Changing a nanobody against a FeoA-like domain

The target is a ferrous iron transporter FeoA-like domain-containing protein from a Gammaproteobacteria bacterium: MFTGVNERMSSHPLSDTPVGQKVRLVAISGGKQLSRRLLALGLTVGSELEVLHHRGRGVVVAKQGNRVALGKGIAEKIHAVKLD

The binder is a nanobody, which starts as: QVQLQESGGGLEQPGGSLRLSCATSGVISDESILGWYRQAPGKQRELVATFSKRYPSQYADFVEGRFTISRDNAKNTVYLQMNGLRPEDTAVYYCHALVPTSDPSYYELYWGQGTQVTVSS

We number residues sequentially along each chain, without an antibody scheme. The site has two main parts. The binder's CDR3 runs alongside the target's N-terminal stretch, pairing backbone to backbone with Glu7, Met9 and Ser11. CDR1, CDR2 and the framework cover a surface where the target's hydrophobic Val26, Leu39 and Val45 mix with polar Arg24, Ser47, Glu48 and Lys63.

All structures and binding effects here are computed, and none is measured. Each design is built on the baseline, the best design so far, and compared with it.

1. We begin with Q58D in CDR2, where the binder's Gln58 rests against the target's Thr44 and hydrogen-bonds to Ser47 and Lys63. The change is predicted to stabilize the complex, and this design becomes the baseline. Asp58 keeps the bond to Ser47 and forms a salt bridge with Lys63, so the benefit probably comes from giving that lysine a charged partner. Elsewhere, the binder's Asp61 and His96 gain hydrogen bonds to the target's Gln64 and Arg24, respectively.

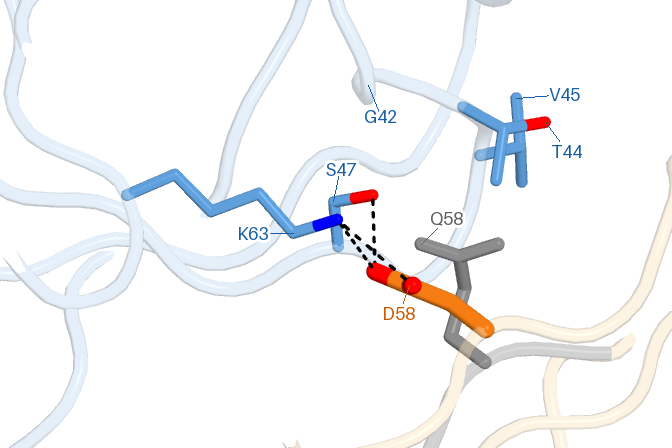
Q58D near the target's Thr44, Ser47 and Lys63, with the old side chain gray, the new one orange and target residues blue. Here and below, any dashes link polar atoms that lie close in one sampled model; a bond that most other predictions lack is treated as absent in the text.

2. P56D replaces a CDR2 proline that leans on Leu39, in a target helix. Predicted binding is about the same, so the baseline stays. Asp56 still touches Leu39 and adds a backbone hydrogen bond with the target's Thr44. The proline ring appears dispensable, though the extra bond brings no evident benefit.

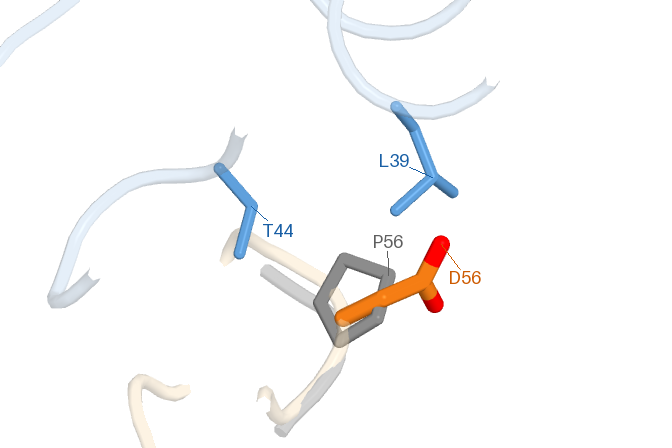
P56D beside the target's Leu39 and Thr44.

3. In Y55F/L109Q, we change Tyr55 of CDR2, which lies against the target's Val45, and Leu109 of CDR3, which touches Glu7 and Met9 and pairs with the Glu7 backbone. The design performs on a par with the baseline in silico and is set aside. Phe55 keeps the Val45 contact, while Gln109 preserves the pairing and adds a hydrogen bond to Glu7. Unless the effects cancel, neither the tyrosine hydroxyl nor the leucine side chain is essential.

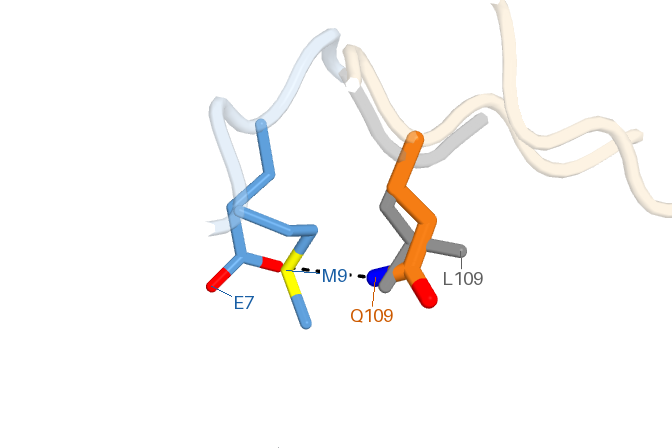
L109Q with the target's Glu7 and Met9.

4. D58E adds one carbon to the aspartate that bonds to the target's Ser47 and Lys63. This design is predicted to bind worse, and we keep Asp58. Glu58 retains both interactions and even adds contacts with Thr44 and the Ser47 backbone, so the contacts alone don't explain the loss. Perhaps the longer, more flexible side chain costs more to hold in place.

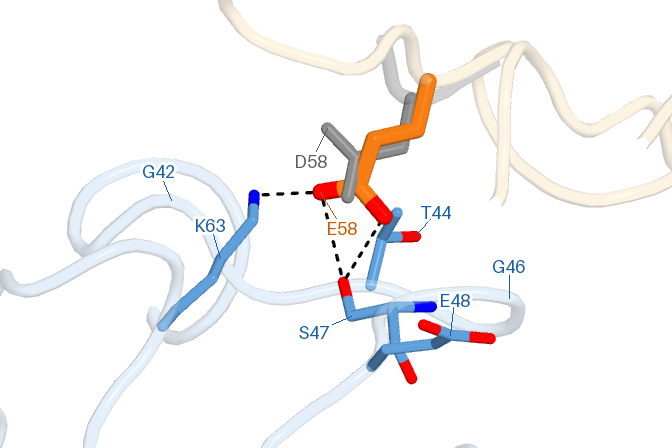
D58E among the target's Thr44, Ser47 and Lys63.

5. P56L/Y107F changes the proline against the target's Leu39, along with CDR3's Tyr107, which pairs with the Met9 backbone and touches Ser11, Val26 and Val81. Together they are predicted to destabilize the complex, and both are dropped. Leu56 still meets Leu39, while Phe107 keeps everything except Val81. That lost contact may matter, but we cannot separate it from the effect of replacing the proline.

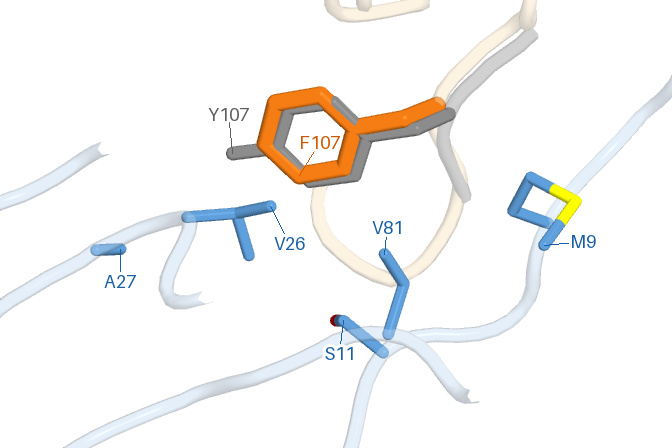
Y107F with the target's Met9, Ser11, Val26 and Val81.

6. Y106E puts an acid in place of a CDR3 ring lying across the target's Arg8 and Ser10. The modelled complex is about as stable as before, and the baseline holds. Glu106 loses Ser10 but forms a salt bridge with Arg8, as does the binder's Glu108. The charge pairing may simply make up for the lost aromatic packing.

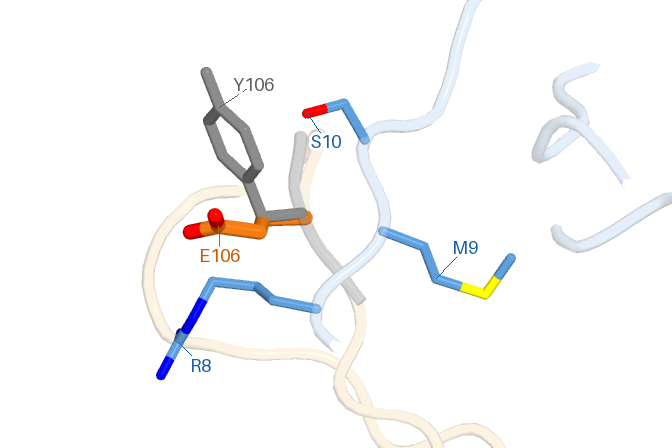
Y106E beside the target's Arg8 and Ser10.

7. D103M/Y106F combines two CDR3 changes: Asp103 has no lasting contact with the target, and Tyr106 covers Arg8 and Ser10. We see no real shift in predicted binding and keep neither. Met103 only grazes Arg8, and Phe106 sits as the tyrosine did. Position 103 seems peripheral, and the hydroxyl at 106 seems to add little.

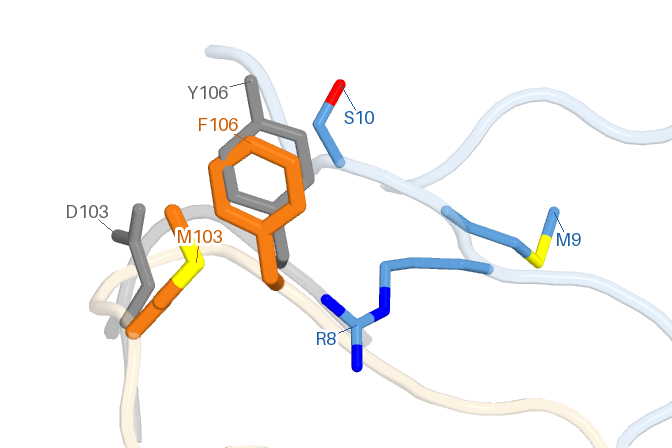
D103M and Y106F near the target's Arg8 and Ser10.

8. I33Y takes us to CDR1, where Ile33 sits against the target's Val26 and Val45. The design is predicted to bind far worse and is discarded. Tyr33 touches both valines and adds a hydrogen bond to the Val26 backbone, while the binder's Leu34 and Thr50 make new contacts with Arg24. No lost contact accounts for the drop, but the bulky ring may force an unfavorable rearrangement.

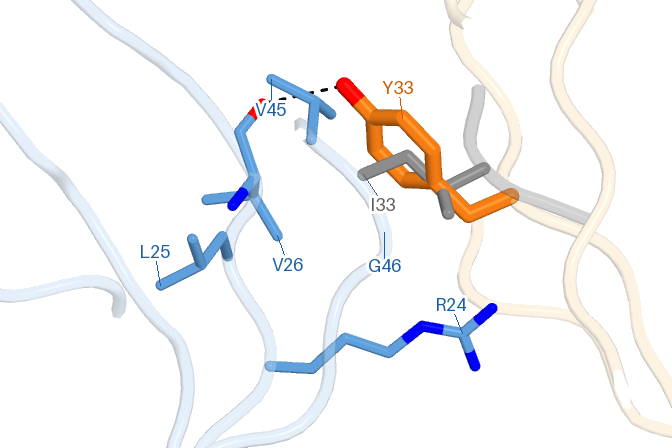
I33Y with the target's Arg24, Val26 and Val45.

9. With Y55R, a positive side chain replaces the CDR2 ring on the target's Val45. It underperforms in silico, so Tyr55 stays. Arg55 still reaches Val45 but gains no salt bridge. A flexible, charged chain is probably a poorer cover for this hydrophobic spot than an aromatic ring.

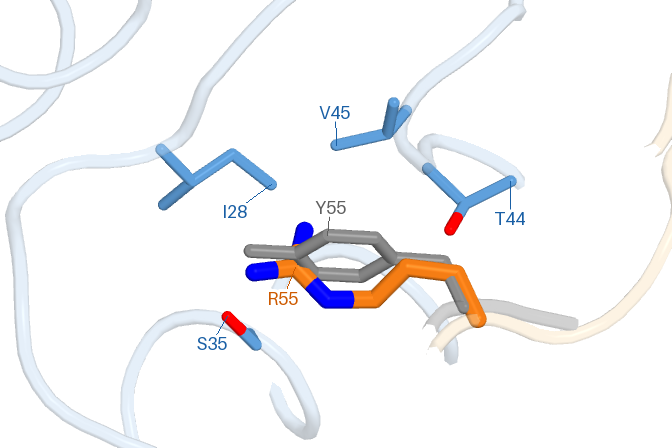
Y55R near the target's Ile28, Ser35 and Val45.

10. Y110F removes the hydroxyl from a CDR3 tyrosine touching the target's Val5 and Asn6. Predicted stability is essentially unchanged, and so is the baseline. Phe110 stays on Asn6 and lets go of Val5, which suggests that this contact near the target's N terminus contributes little.

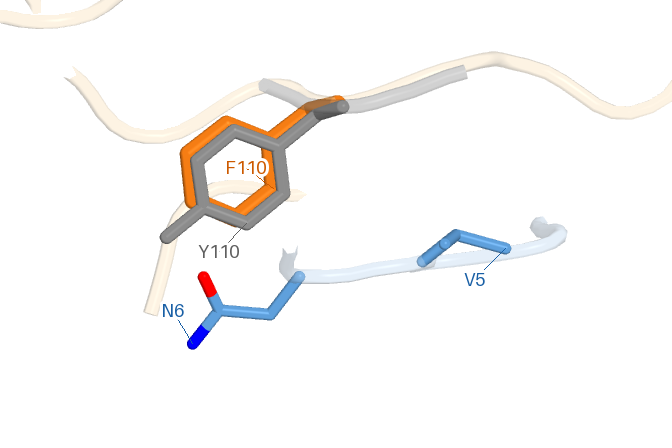
Y110F beside the target's Val5 and Asn6.

11. Y55K returns to the tyrosine resting on the target's Val45. Lysine is predicted to destabilize the complex and is not kept. Like arginine, it maintains the contact without finding an acidic partner. Since phenylalanine was tolerated in a double change, the likely preference is for an uncharged ring, though we can't tell whether charge or shape matters more.

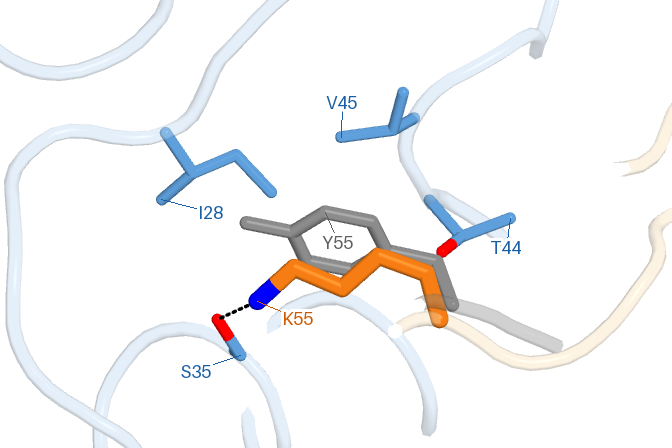
Y55K near the target's Ile28, Ser35 and Val45.

12. D58N/S105R alters the aspartate bonded to the target's Ser47 and Lys63, and CDR3's Ser105, which makes backbone hydrogen bonds with Ser11. The pair is predicted to bind worse, and neither is carried forward. Arg105 preserves those backbone bonds. Asn58 bonds to Ser47 and the Gly46 backbone but gives up Lys63, and the binder's Leu98 loses touch with the target's Arg24. The missing salt bridge is a plausible cause, although Arg105 may contribute.

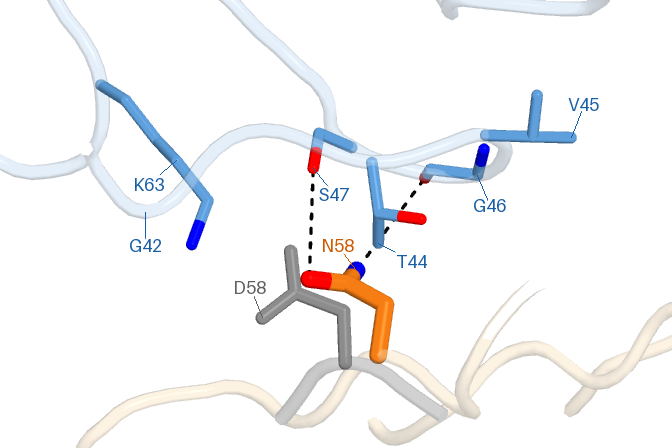
D58N among the target's Gly46, Ser47 and Lys63.

13. D58S puts a small, neutral side chain where the aspartate engages the target's Ser47 and Lys63. In silico it underperforms, and Asp58 remains. Ser58 only brushes Thr44 and Ser47, apparently lacking both the reach and the charge to hold Lys63.

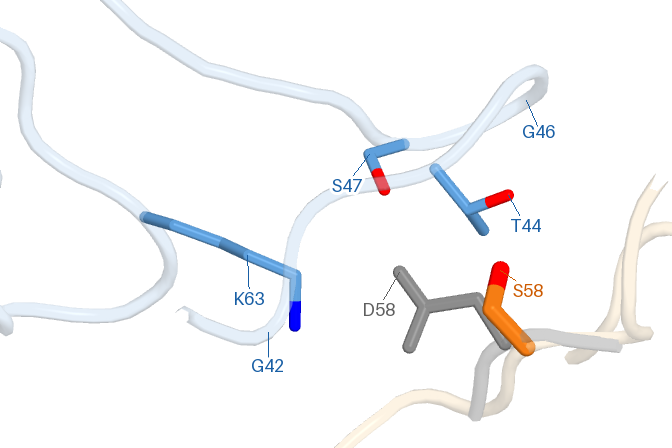
D58S with the target's Thr44, Ser47 and Lys63.

14. D58Q/Y106F restores the original glutamine in place of the acid facing the target's Ser47 and Lys63, and changes the ring on Arg8 and Ser10. The computed complex is less stable, so we keep the baseline. Gln58 trades the salt bridge for a hydrogen bond, and the binder's Asp61 loses its backbone bond with Gln64. Phe106 keeps its contacts. This mirrors the first design, making position 58 the likely cause.

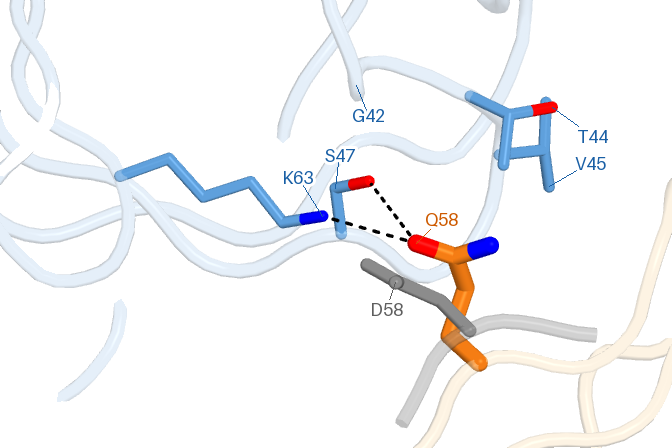
D58Q with the target's Thr44, Ser47 and Lys63.

15. D58H brings an imidazole ring to the position that bonds with the target's Ser47 and Lys63. It is predicted to destabilize the complex severely and is left behind. His58 lies against Gly46 and bonds to Ser47, but no longer engages Lys63. Serine also loses that partner at a smaller cost, so the ring's bulk may be an added burden.

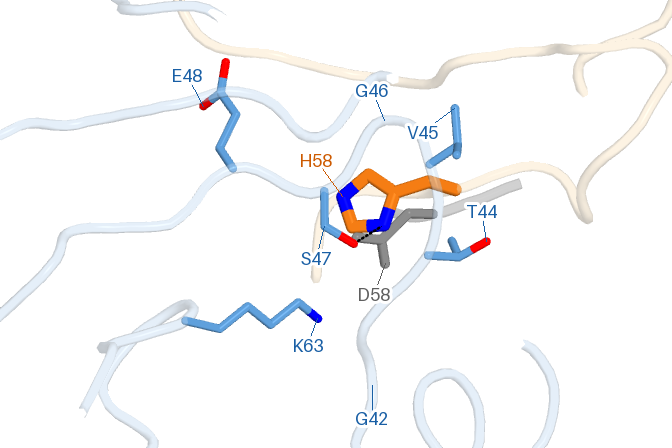
D58H among the target's Gly46, Ser47 and Lys63.

16. S52A/E108D changes two residues with only glancing contacts: Ser52 of CDR2 near the target's Val45, and Glu108 of CDR3 near Asn6, Glu7 and Arg8. The design outperforms the baseline in silico and takes its place. Ala52 settles against Val45, while Asp108 touches Asn6 and forms a salt bridge with Arg8. The binder's Leu47 and Thr101 also gain contacts, with Arg24 and Arg8 respectively. A methyl group suits a valine, and a shorter acid may hold the arginine more steadily, but neither change is tested alone, so the credit goes to the pair.

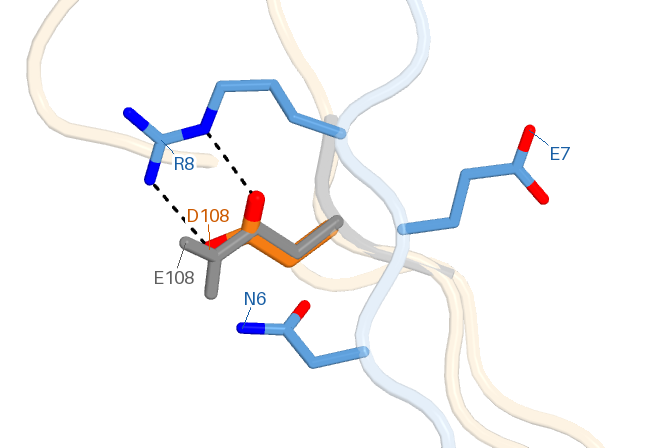
E108D with the target's Asn6, Glu7 and Arg8.

17. I33V trims one carbon from the CDR1 isoleucine touching the target's Val26 and Val45. It is predicted to bind about equally well, and we retain Ile33. Val33 holds Val26 but loses Val45, while the binder's Asp58 picks up Thr44. A slightly smaller side chain with the same branching appears to be tolerated.

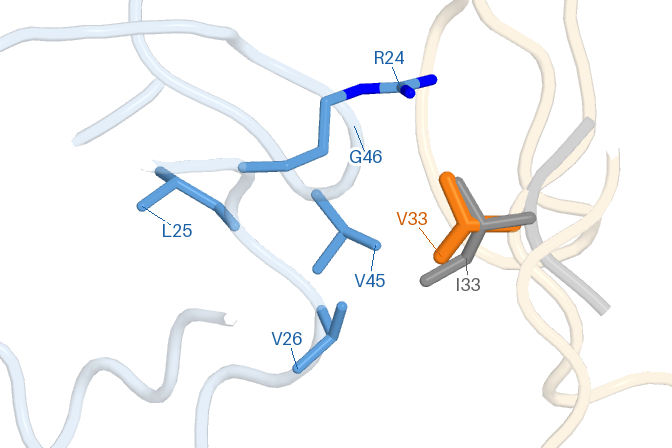
I33V beside the target's Val26 and Val45.

18. I33L/D58N changes both the isoleucine on the target's two valines and the aspartate bonded to Ser47 and Lys63. Predicted binding is worse, so the baseline stands. Leu33 keeps only Val45, and Asn58 turns to Gly46, leaving both former partners. The binder's Leu47 and Thr50 also lose Arg24, and Ala52 loses Val45. Every other replacement of Asp58 has underperformed in silico, so the leucine need not be to blame.

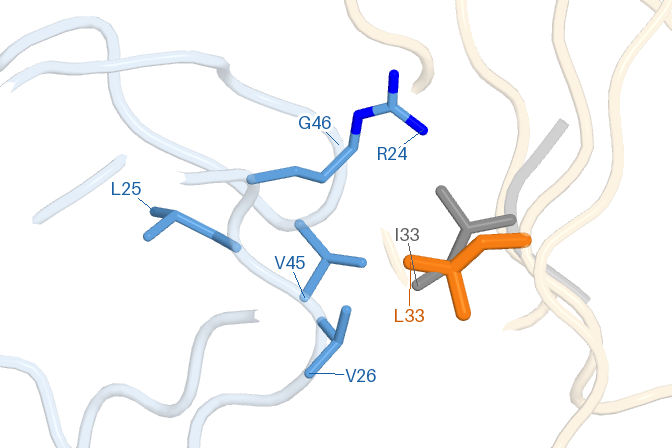
I33L beside the target's Val26 and Val45.

The best design overall is design 16, which carries S52A/Q58D/E108D. It is predicted to bind far better than the starting nanobody, with a confidently modelled interface. Its sequence is: QVQLQESGGGLEQPGGSLRLSCATSGVISDESILGWYRQAPGKQRELVATFAKRYPSDYADFVEGRFTISRDNAKNTVYLQMNGLRPEDTAVYYCHALVPTSDPSYYDLYWGQGTQVTVSS

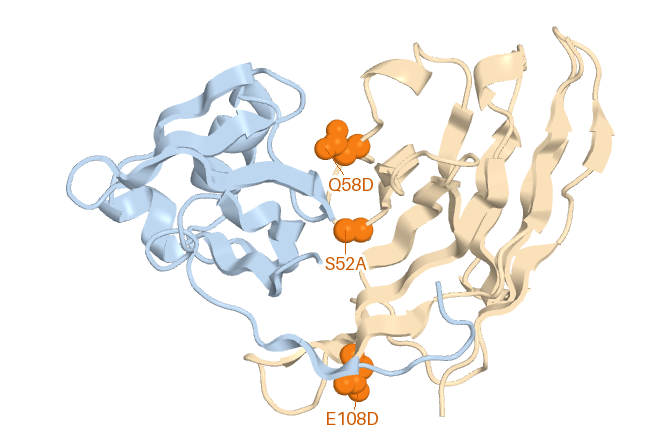
The final complex, with the target pale blue, the binder pale orange and the side chains that differ from the start as orange spheres.

So what does this target want? The predictions most clearly favor aspartate at binder position 58, a short acid that reaches both Ser47 and Lys63. They disfavor a longer acid or a neutral residue there, and histidine especially.

On the target's Val26 and Val45, they favor a compact, branched side chain at binder position 33, isoleucine or valine, and an aromatic ring at 55. Tyrosine at 33 and positive residues at 55 are the ones to avoid. Alanine at 52 against Val45 and aspartate at 108 facing Arg8 are favored as a pair.

The modelled interface also rests on backbone pairing from binder positions 105, 107 and 109, and on hydrogen bonds from Tyr37, Thr50 and His96 to the target's Arg24, although those three residues are never varied. Tyr107 is the cautious choice, while positions 103, 106, 109 and 110 tolerate the changes tried. Added contacts alone often bring no predicted gain, so the advice is to match side-chain size as well as chemistry to each spot.